# Changing a nanobody one residue at a time

Our target was the Type I restriction enzyme R protein N-terminal domain-containing protein from a candidate division WOR-3 bacterium.

Target sequence, possibly a single domain: MAERPYNELIIHDQLIISLKQTIYRYPNEKYPYLKTYTNHPEKEKGIITQNDEFCYPDLIVIDLRNEKVIMVAEVETITTLNEEEAKEWKIFSSLSQHFALFYPKGYEFRIRELCRNIKIDSFLEYSEVEGKFKLEKKRIIF

Starting nanobody, numbered sequentially rather than by an antibody scheme: QVQLQESGGGLVQAGGSLRLSCAASGSTSGLLDMGWYRQAPGKQREFVAISVGRIILLAGSVKGRFTISRDNAKNTVYLQMNSLEPEDTAVYYCNVDVNYKEYWGQGTQVTVSA

Here is the predicted structure of the unmutated complex.
């Protein structure tokens, strides 16, 4: 686990829970063949990469029909928007057909700096309003 | 309807090995994923490993010690458990998905003595 201040750890874990309950709630009636796995707070579900390295994205969606990882998502907080974490994003981008990066509102310039040479399929800016998360999909031009 | 037959549990000394098996029978056309969870006394059930075809998910706490594999011809999943520690003591449950429905085994006890 990256070393986050306690308040950032709470935000990180709560957002992952919210994502699994909302936009990545799989299986569901429309998509019974998708399955969502998460890595928080006490459970680790690592994927073995093609180099036999073990990594654990915050959220993984697998399509059971074709046995492929179709989505990987990572939630970052203020403290984890750095070059060391960006190395992991490159690995996660290669694991799936679609990599989504969630980052806190106000940090788009930092995201541009960190992701210049990394393929990110979706950028999602989050903020917390009245105890609920608000998400905005962003187009980030490089 | 799907039945799961778990086997291979038992008592073993620390440092030892066990191999768990779970064979799925009945209406197993469309068997998709197979895996293992465990529950220690007084704790919540926790993920151990799952196989979705060639995709393997494995708990970090058992990395390097446990290996999951499947024999698709026999609809059987295996958990090879090496270098066992007392904290691995738990009831191990087989978990499978067939035609997008989840099934659980009754569990097999693994006890690791110091």
């Amino acid at each position: 686990m990256a070393e986050r201040p306690y308040n950032e750890l709470i935000i990180h874990d709560q957002l992952i829970i919210s994502l699994k309950q909302t936009i990545y709630r799989y299986p569901n009636e429309k998509y019974p063949y998708l399955k969502t796995y998460t890595n928080h707070p006490e459970k680790e579900k690592g994927i073995i990469t093609q180099n036999d390295e073990f990594c654990y994205p915050d959220l993984i969606v697998i399509d059971l029909r074709n046995e492929k990882v179709i989505m990987v998502a990572e939630v970052e907080t203020i403290t984890t928007l750095n070059e060391e974490e960006a190395k992991e994003w490159k690995i996660f981008s290669s694991l799936s057909q679609h990599f989504a990066l969630f980052y806190p509102k106000g940090y788009e310039f930092r995201i541009r700096e960190l992701c210049r040479n990394i393929k990110i399929d979706s950028f999602l800016e989050y903020s917390e309003v009245e105890g609920k998360f608000k998400l905005e999909k962003k187009r980030i031009i490089f | 309807q799907v039945q799961l037959q778990e086997s291979g549990g038992g008592l073993v000394q620390a440092g030892g090995s066990l191999r768990l098996s779970c064979a799925a029978s009945g209406s197993t056309s469309g068997l998709l994923d197979m895996g293992w969870y465990r529950q220690a006394p007084g704790k919540q059930r926790e993920f151990v490993a799952i196989s979705v075809g060639r995709i393997i998910l494995l708990a970090g706490s058992v990395k390097g010690r446990f290996t999951i594999s499947r024999d698709n011809a026999k609809n059987t999943v295996y958990l090879q458990m090496n270098s066992l520690e007392p904290e691995d003591t738990a009831v191990y449950y087989c978990n499978v998905d067939v035609n997008y429905k989840e099934y659980w085994g009754q569990g097999t006890q693994v006890t690791v003595s110091a």

Nobody measured binding here; every structure and outcome came from a prediction model.

## 1. I55Q

For I55Q, the model expected binding to fall. Ile55, in the binder's CDR2, had rested against the target's Ile62, Glu67 and Lys68, while the glutamine variant could not be placed reliably. A polar amide probably made a poor partner for Ile62 and the carbon stems of those charged residues. The starting sequence remained our working design.

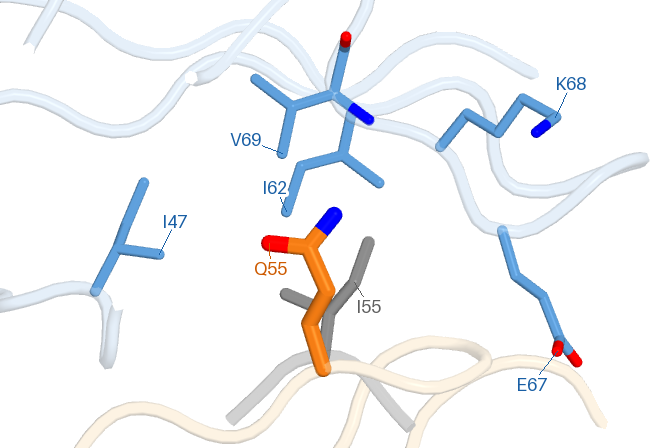
I55Q overlaid on the earlier pose, with the old side chain gray, the new one orange, and target residues Ile47, Ile62, Glu67, Lys68 and Val69 blue. Throughout, dashed lines are the polar contacts of just the one model drawn; some don't hold up in repeat predictions, and the text doesn't count them.

## 2. I55M

Once I55M was introduced, the predicted interaction weakened sharply. No dependable pose emerged, although methionine is hydrophobic too. That suggested the patch around the target's Ile62 favored isoleucine's compact, branched shape as well as its greasiness. Ile55 stayed.

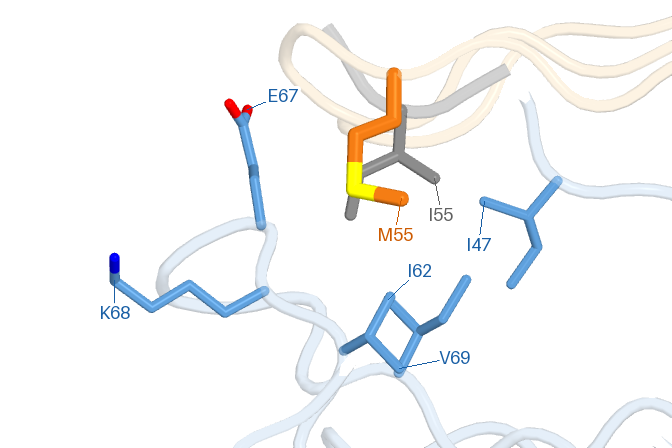
I55M overlaid on the earlier pose, near target residues Ile62, Glu67 and Lys68.

## 3. A59L

In this binder, A59L boosted predicted binding. Ala59 in CDR2 had only grazed Glu44, in a target loop, whereas leucine reached far enough to pack against it, plausibly along the glutamate's carbon chain. Nearby, the target's Ile62 traded contact with the binder's Val52 for contact with its Leu57. Leu59 joined the working design.

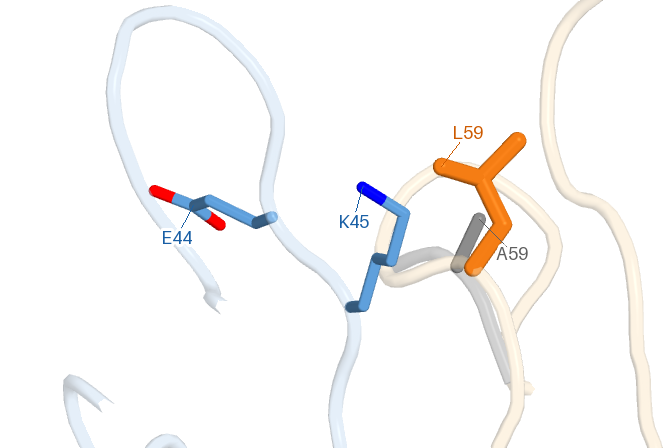
A59L beside target residues Glu44 and Lys45.

## 4. L58E

Compared with the working design, the binder carrying L58E showed a large loss of predicted affinity. Leu58 in CDR2 had formed a backbone-to-backbone hydrogen bond with Gly46, on a target strand; with glutamate, the model found no convincing arrangement. Glutamate has the same backbone groups, so the trouble presumably lay in putting a charged side chain beside that pairing. Leu58 was kept.

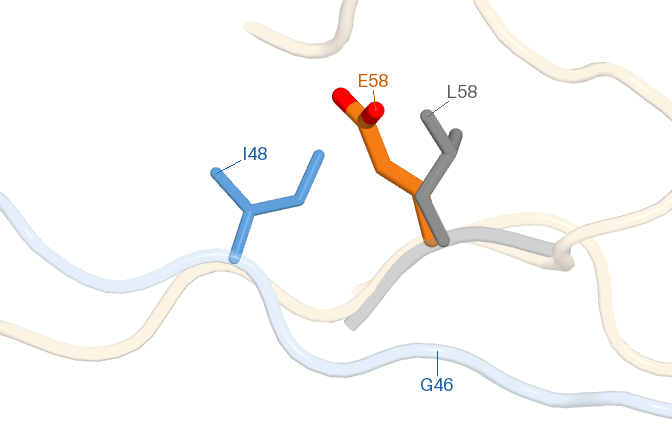
L58E overlaid on the earlier pose, near target residues Gly46 and Ile48.

## 5. R54F

With R54F, the computed affinity fell steeply. Arg54 in CDR2 had made no consistent contact with the target, yet phenylalanine left the binder without a trustworthy pose. The contacts did not explain this result, and the change was dropped.

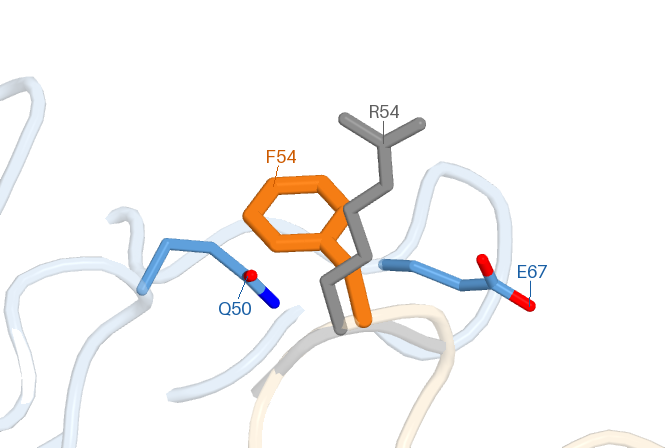
R54F overlaid on the earlier pose, with target residues Gln50 and Glu67.

## 6. D33E

For D33E, the model expected binding to rise. Asp33 in CDR1 had formed a salt bridge with the target's Lys35. Glutamate kept that bridge and added a hydrogen bond to the target's Tyr37, which the binder's Ile50 now touched as well. One extra methylene apparently let the same charge reach both partners. Glu33 was carried forward alongside Leu59.

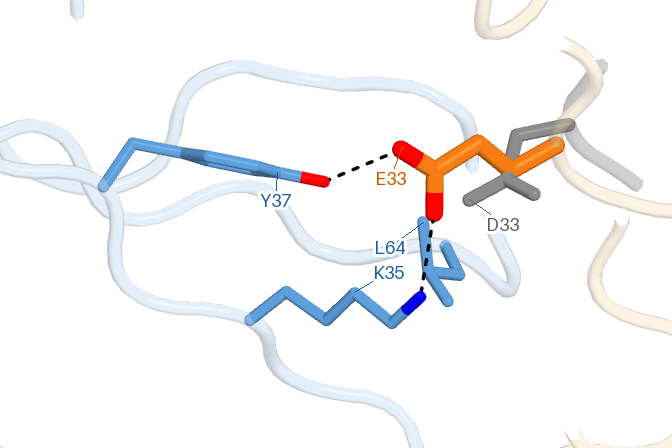
D33E with target residues Lys35, Tyr37 and Leu64.

## 7. L58K

Once L58K was introduced, the modelled interaction weakened. Like leucine, lysine bonded through its backbone to the target's Gly46 and leaned on Phe54. But a neighboring backbone hydrogen bond, from the binder's Ile56 to the target's Ile48, disappeared. Lysine's carbon chain may have partly imitated leucine while its charged tip unsettled the pairing along the strand. Leucine remained.

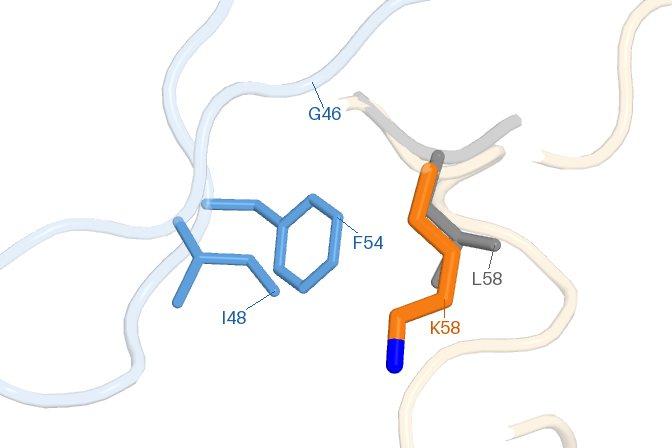
L58K with target residues Gly46, Ile48 and Phe54.

## 8. I55E

In this binder, I55E greatly reduced predicted binding. In the working design, Ile55 lay against the target's Ile62, Glu67, Lys68 and Val69; the glutamate variant had no reliable placement. Burying a negative charge among hydrophobic groups, close to the acidic Glu67, was probably costly. The change was set aside.

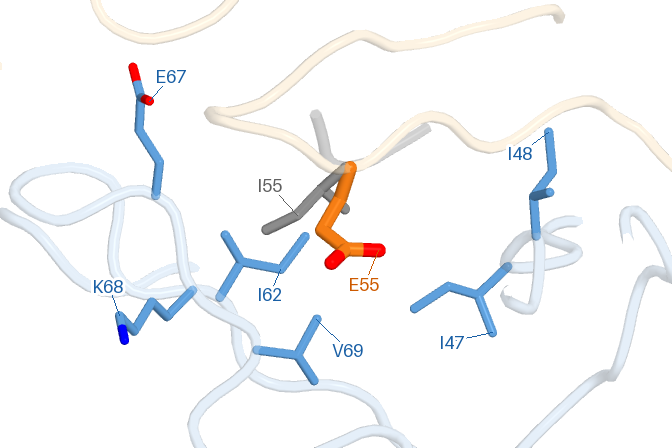
I55E overlaid on the earlier pose, among target residues Ile62, Glu67, Lys68 and Val69.

## 9. L57S

Relative to the working design, the L57S binder showed a large drop in computed affinity. Leu57 in CDR2 had nestled against the target's Tyr37 and Ile47, and with serine the pose became uncertain. A small hydroxyl-bearing side chain likely could not cover that hydrophobic strand surface, so Leu57 stayed.

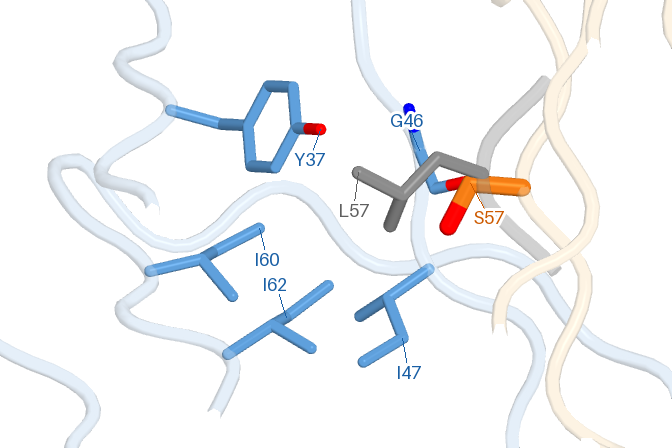
L57S overlaid on the earlier pose, near target residues Tyr37, Ile47, Ile60 and Ile62.

## 10. L58N

With L58N, predicted affinity fell a long way. Leucine had engaged the target's Gly46 and Phe54, but the binder now adopted a different pose, with Asn58 making backbone hydrogen bonds to the target's Leu135 and Lys137. Asparagine is close to leucine in size, so its polarity may have made the original site less attractive. The working design was unchanged.

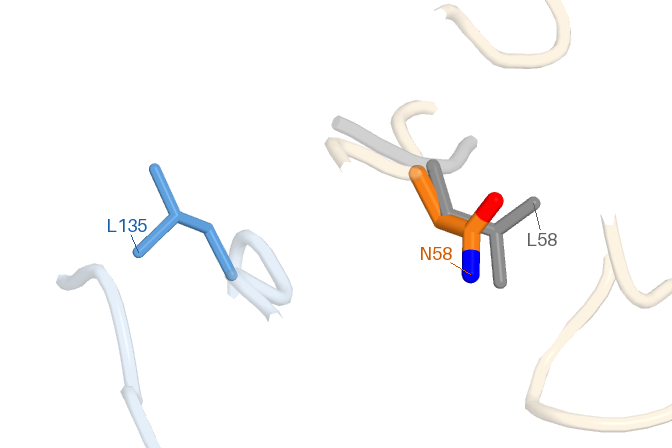
L58N near target residue Leu135, with the earlier binder overlaid on the new pose.

## 11. L57F

For L57F, the model expected binding to fall sharply. Phenylalanine retained leucine's contacts with the target's Tyr37 and Ile47 and also reached Ile60 and Ile62. Around it, the binder's Ile55 picked up the target's Ile47, and its Tyr100 exchanged the target's Arg65 for Leu64. However, the binder's Ile50 and Val52 lost their respective contacts with the target's Tyr37 and Leu64.

So touching more residues was not enough. The larger ring may have wedged its neighbors out of position, and Leu57 was retained.

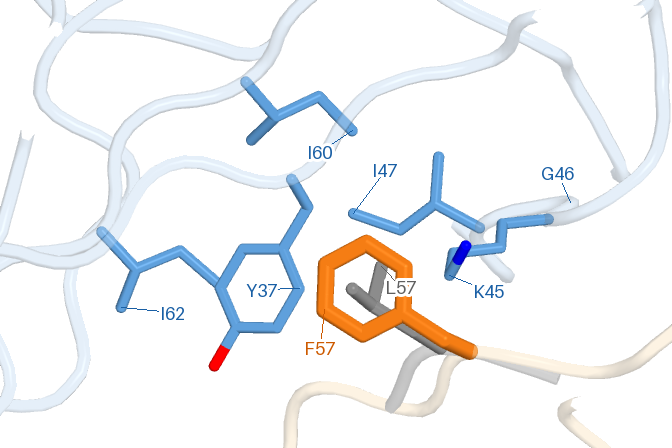
L57F among target residues Tyr37, Ile47, Ile60 and Ile62.

## 12. G53A

Once G53A was introduced, the predicted interaction became much weaker. Gly53 in CDR2 had just brushed the target's Glu67, and the alanine variant could not be positioned with confidence. So slight a contact explained little; perhaps the loop needed glycine's backbone freedom, or lacked room for a methyl group. Glycine stayed.

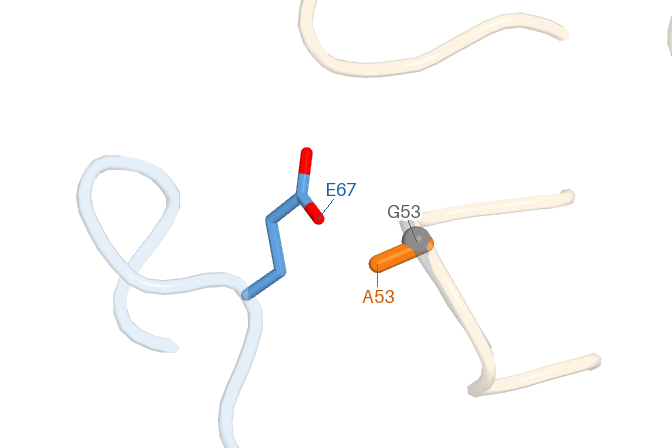
G53A beside target residue Glu67.

## 13. L58Y

In this binder, L58Y severely reduced modelled binding. Leucine's backbone bond to the target's Gly46 and its packing against Phe54 gave way to an uncertain pose. A bulky ring with a polar tip possibly fitted this strand less well than a moderate aliphatic side chain. The change was not kept.

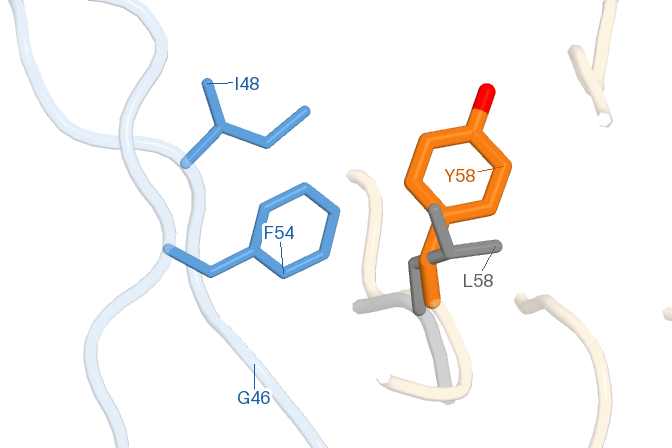
L58Y with target residues Gly46, Ile48 and Phe54.

## 14. Y100K

Compared with the working design, the binder carrying Y100K showed a large loss of expected affinity. Tyr100 in CDR3 had spread across the target loop residues Pro32, Tyr33 and Arg65, of which lysine kept only Pro32. The binder's Ile50 and Ile56 also stopped packing against the target's Tyr37 and Ile48, although its Glu33 and Phe47 gained packing against the target's Lys35 and Glu44. A thin, flexible chain probably could not replace the ring's broad face. Tyr100 remained.

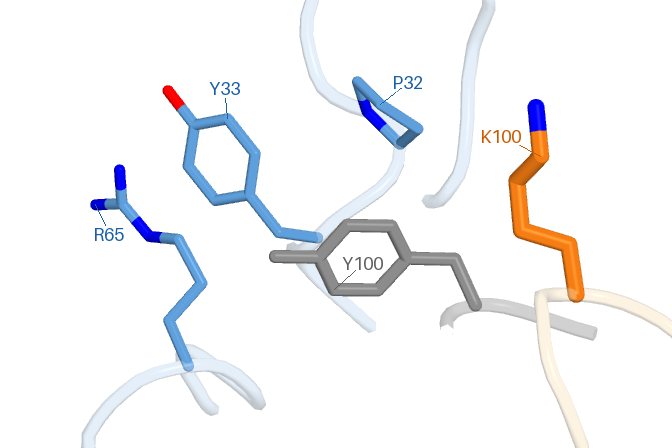
Y100K with target residues Pro32, Tyr33 and Arg65.

## 15. E33W

With E33W, the computed affinity fell. Tryptophan settled against the target's Leu64 but gave up the salt bridge to Lys35 and the hydrogen bond to Tyr37. The binder's Ile50 also lost touch with that tyrosine, and its Tyr100 with the target's Arg65. The new hydrophobic contact seemingly did not repay those losses, and Glu33 stayed.

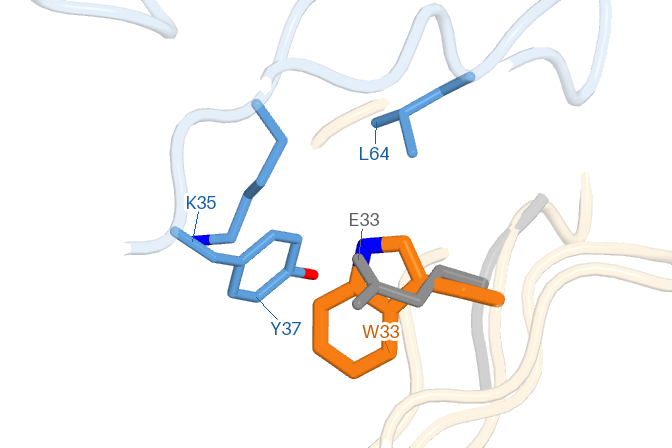
E33W with target residues Lys35, Tyr37 and Leu64.

## 16. L32K

For L32K, the model expected binding to rise. Leu32 in CDR1 had touched only the target's Leu64. Lysine preserved that contact, hydrogen-bonded to the backbone of the target's Arg65, and both packed and formed a salt bridge with Glu67. Meanwhile, the binder's Ile55 let go of Glu67, and its Tyr100 swapped Arg65 for Leu64.

Here both parts of lysine appeared useful: the carbon chain took over leucine's packing, and the charged tip found complementary partners. Lys32 entered the working design with Glu33 and Leu59.

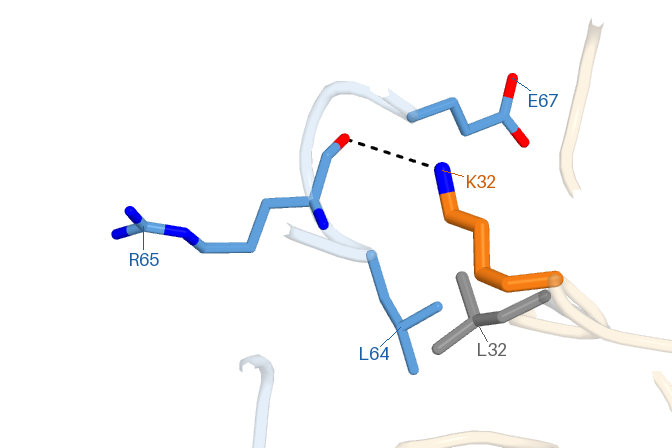
L32K with target residues Leu64, Arg65 and Glu67.

## 17. L58Y

Once L58Y was introduced into the design containing Lys32, the predicted interaction weakened. This time, unlike in round 13, there was a pose to examine. Tyrosine kept the backbone bond to the target's Gly46 and the contact with Phe54, and added one with Ile48, but the binder's Leu59 came away from the target's Glu44. The ring may have been accommodated at its neighbor's expense. Leu58 was kept.

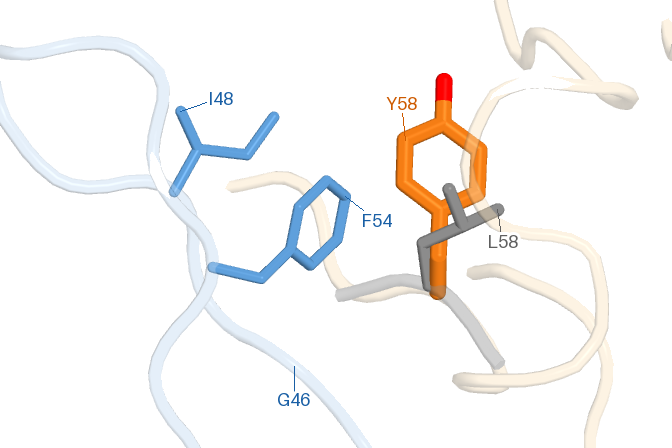
L58Y beside target residues Gly46, Ile48 and Phe54.

## The final design and what this target favored

The best design was the one from round 16, combining L32K, D33E and A59L. It was predicted to bind far better than the starting nanobody, and its interface was modelled with confidence.

Final sequence: QVQLQESGGGLVQAGGSLRLSCAASGSTSGLKEMGWYRQAPGKQREFVAISVGRIILLLGSVKGRFTISRDNAKNTVYLQMNSLEPEDTAVYYCNVDVNYKEYWGQGTQVTVSA

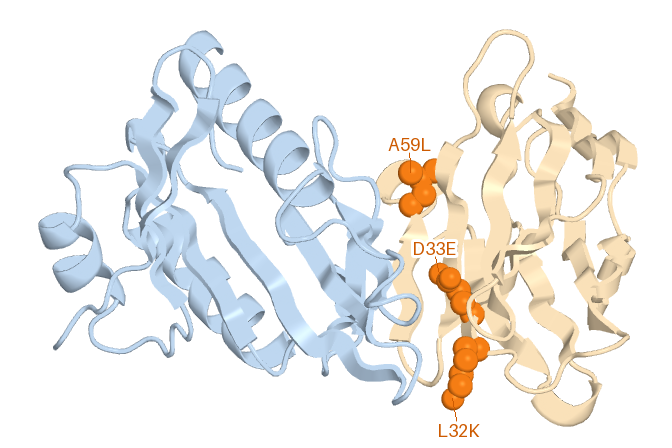
The whole final complex, with the target pale blue, the binder pale orange, and the side chains from L32K, D33E and A59L as orange spheres.

So what did this target want from a binder? First, the predictions favored medium-sized, branched hydrophobic side chains in CDR2, laid across the target's strands. The binder's Ile55 covered the target's Ile62, Lys68 and Val69, its Leu57 covered Tyr37 and Ile47, and its Leu58 met Phe54 while pairing with the backbone of Gly46. At binder position 59, leucine reached the target's Glu44 better than alanine had. The binder's Ile50, Val52 and Ile56 added further packing, though they were never varied.

Second, the predictions favored complementary charges with enough reach in CDR1: lysine at 32 for the target's Glu67 and the Arg65 backbone, and glutamate at 33 for its Lys35 and Tyr37. In CDR3, the untested Asp97 also bridged to that lysine, and tyrosine at 100 suited the target's Pro32 and Tyr33 much better than lysine did.

Finally, the predictions argued against polar or charged replacements at binder positions 55, 57 and 58, against methionine at 55, and against aromatic rings at 33, 57 and 58, even where they added contacts. They also favored keeping the binder's Gly53 and Arg54, where the changes tried were very costly to predicted binding despite little or no direct contact with the target.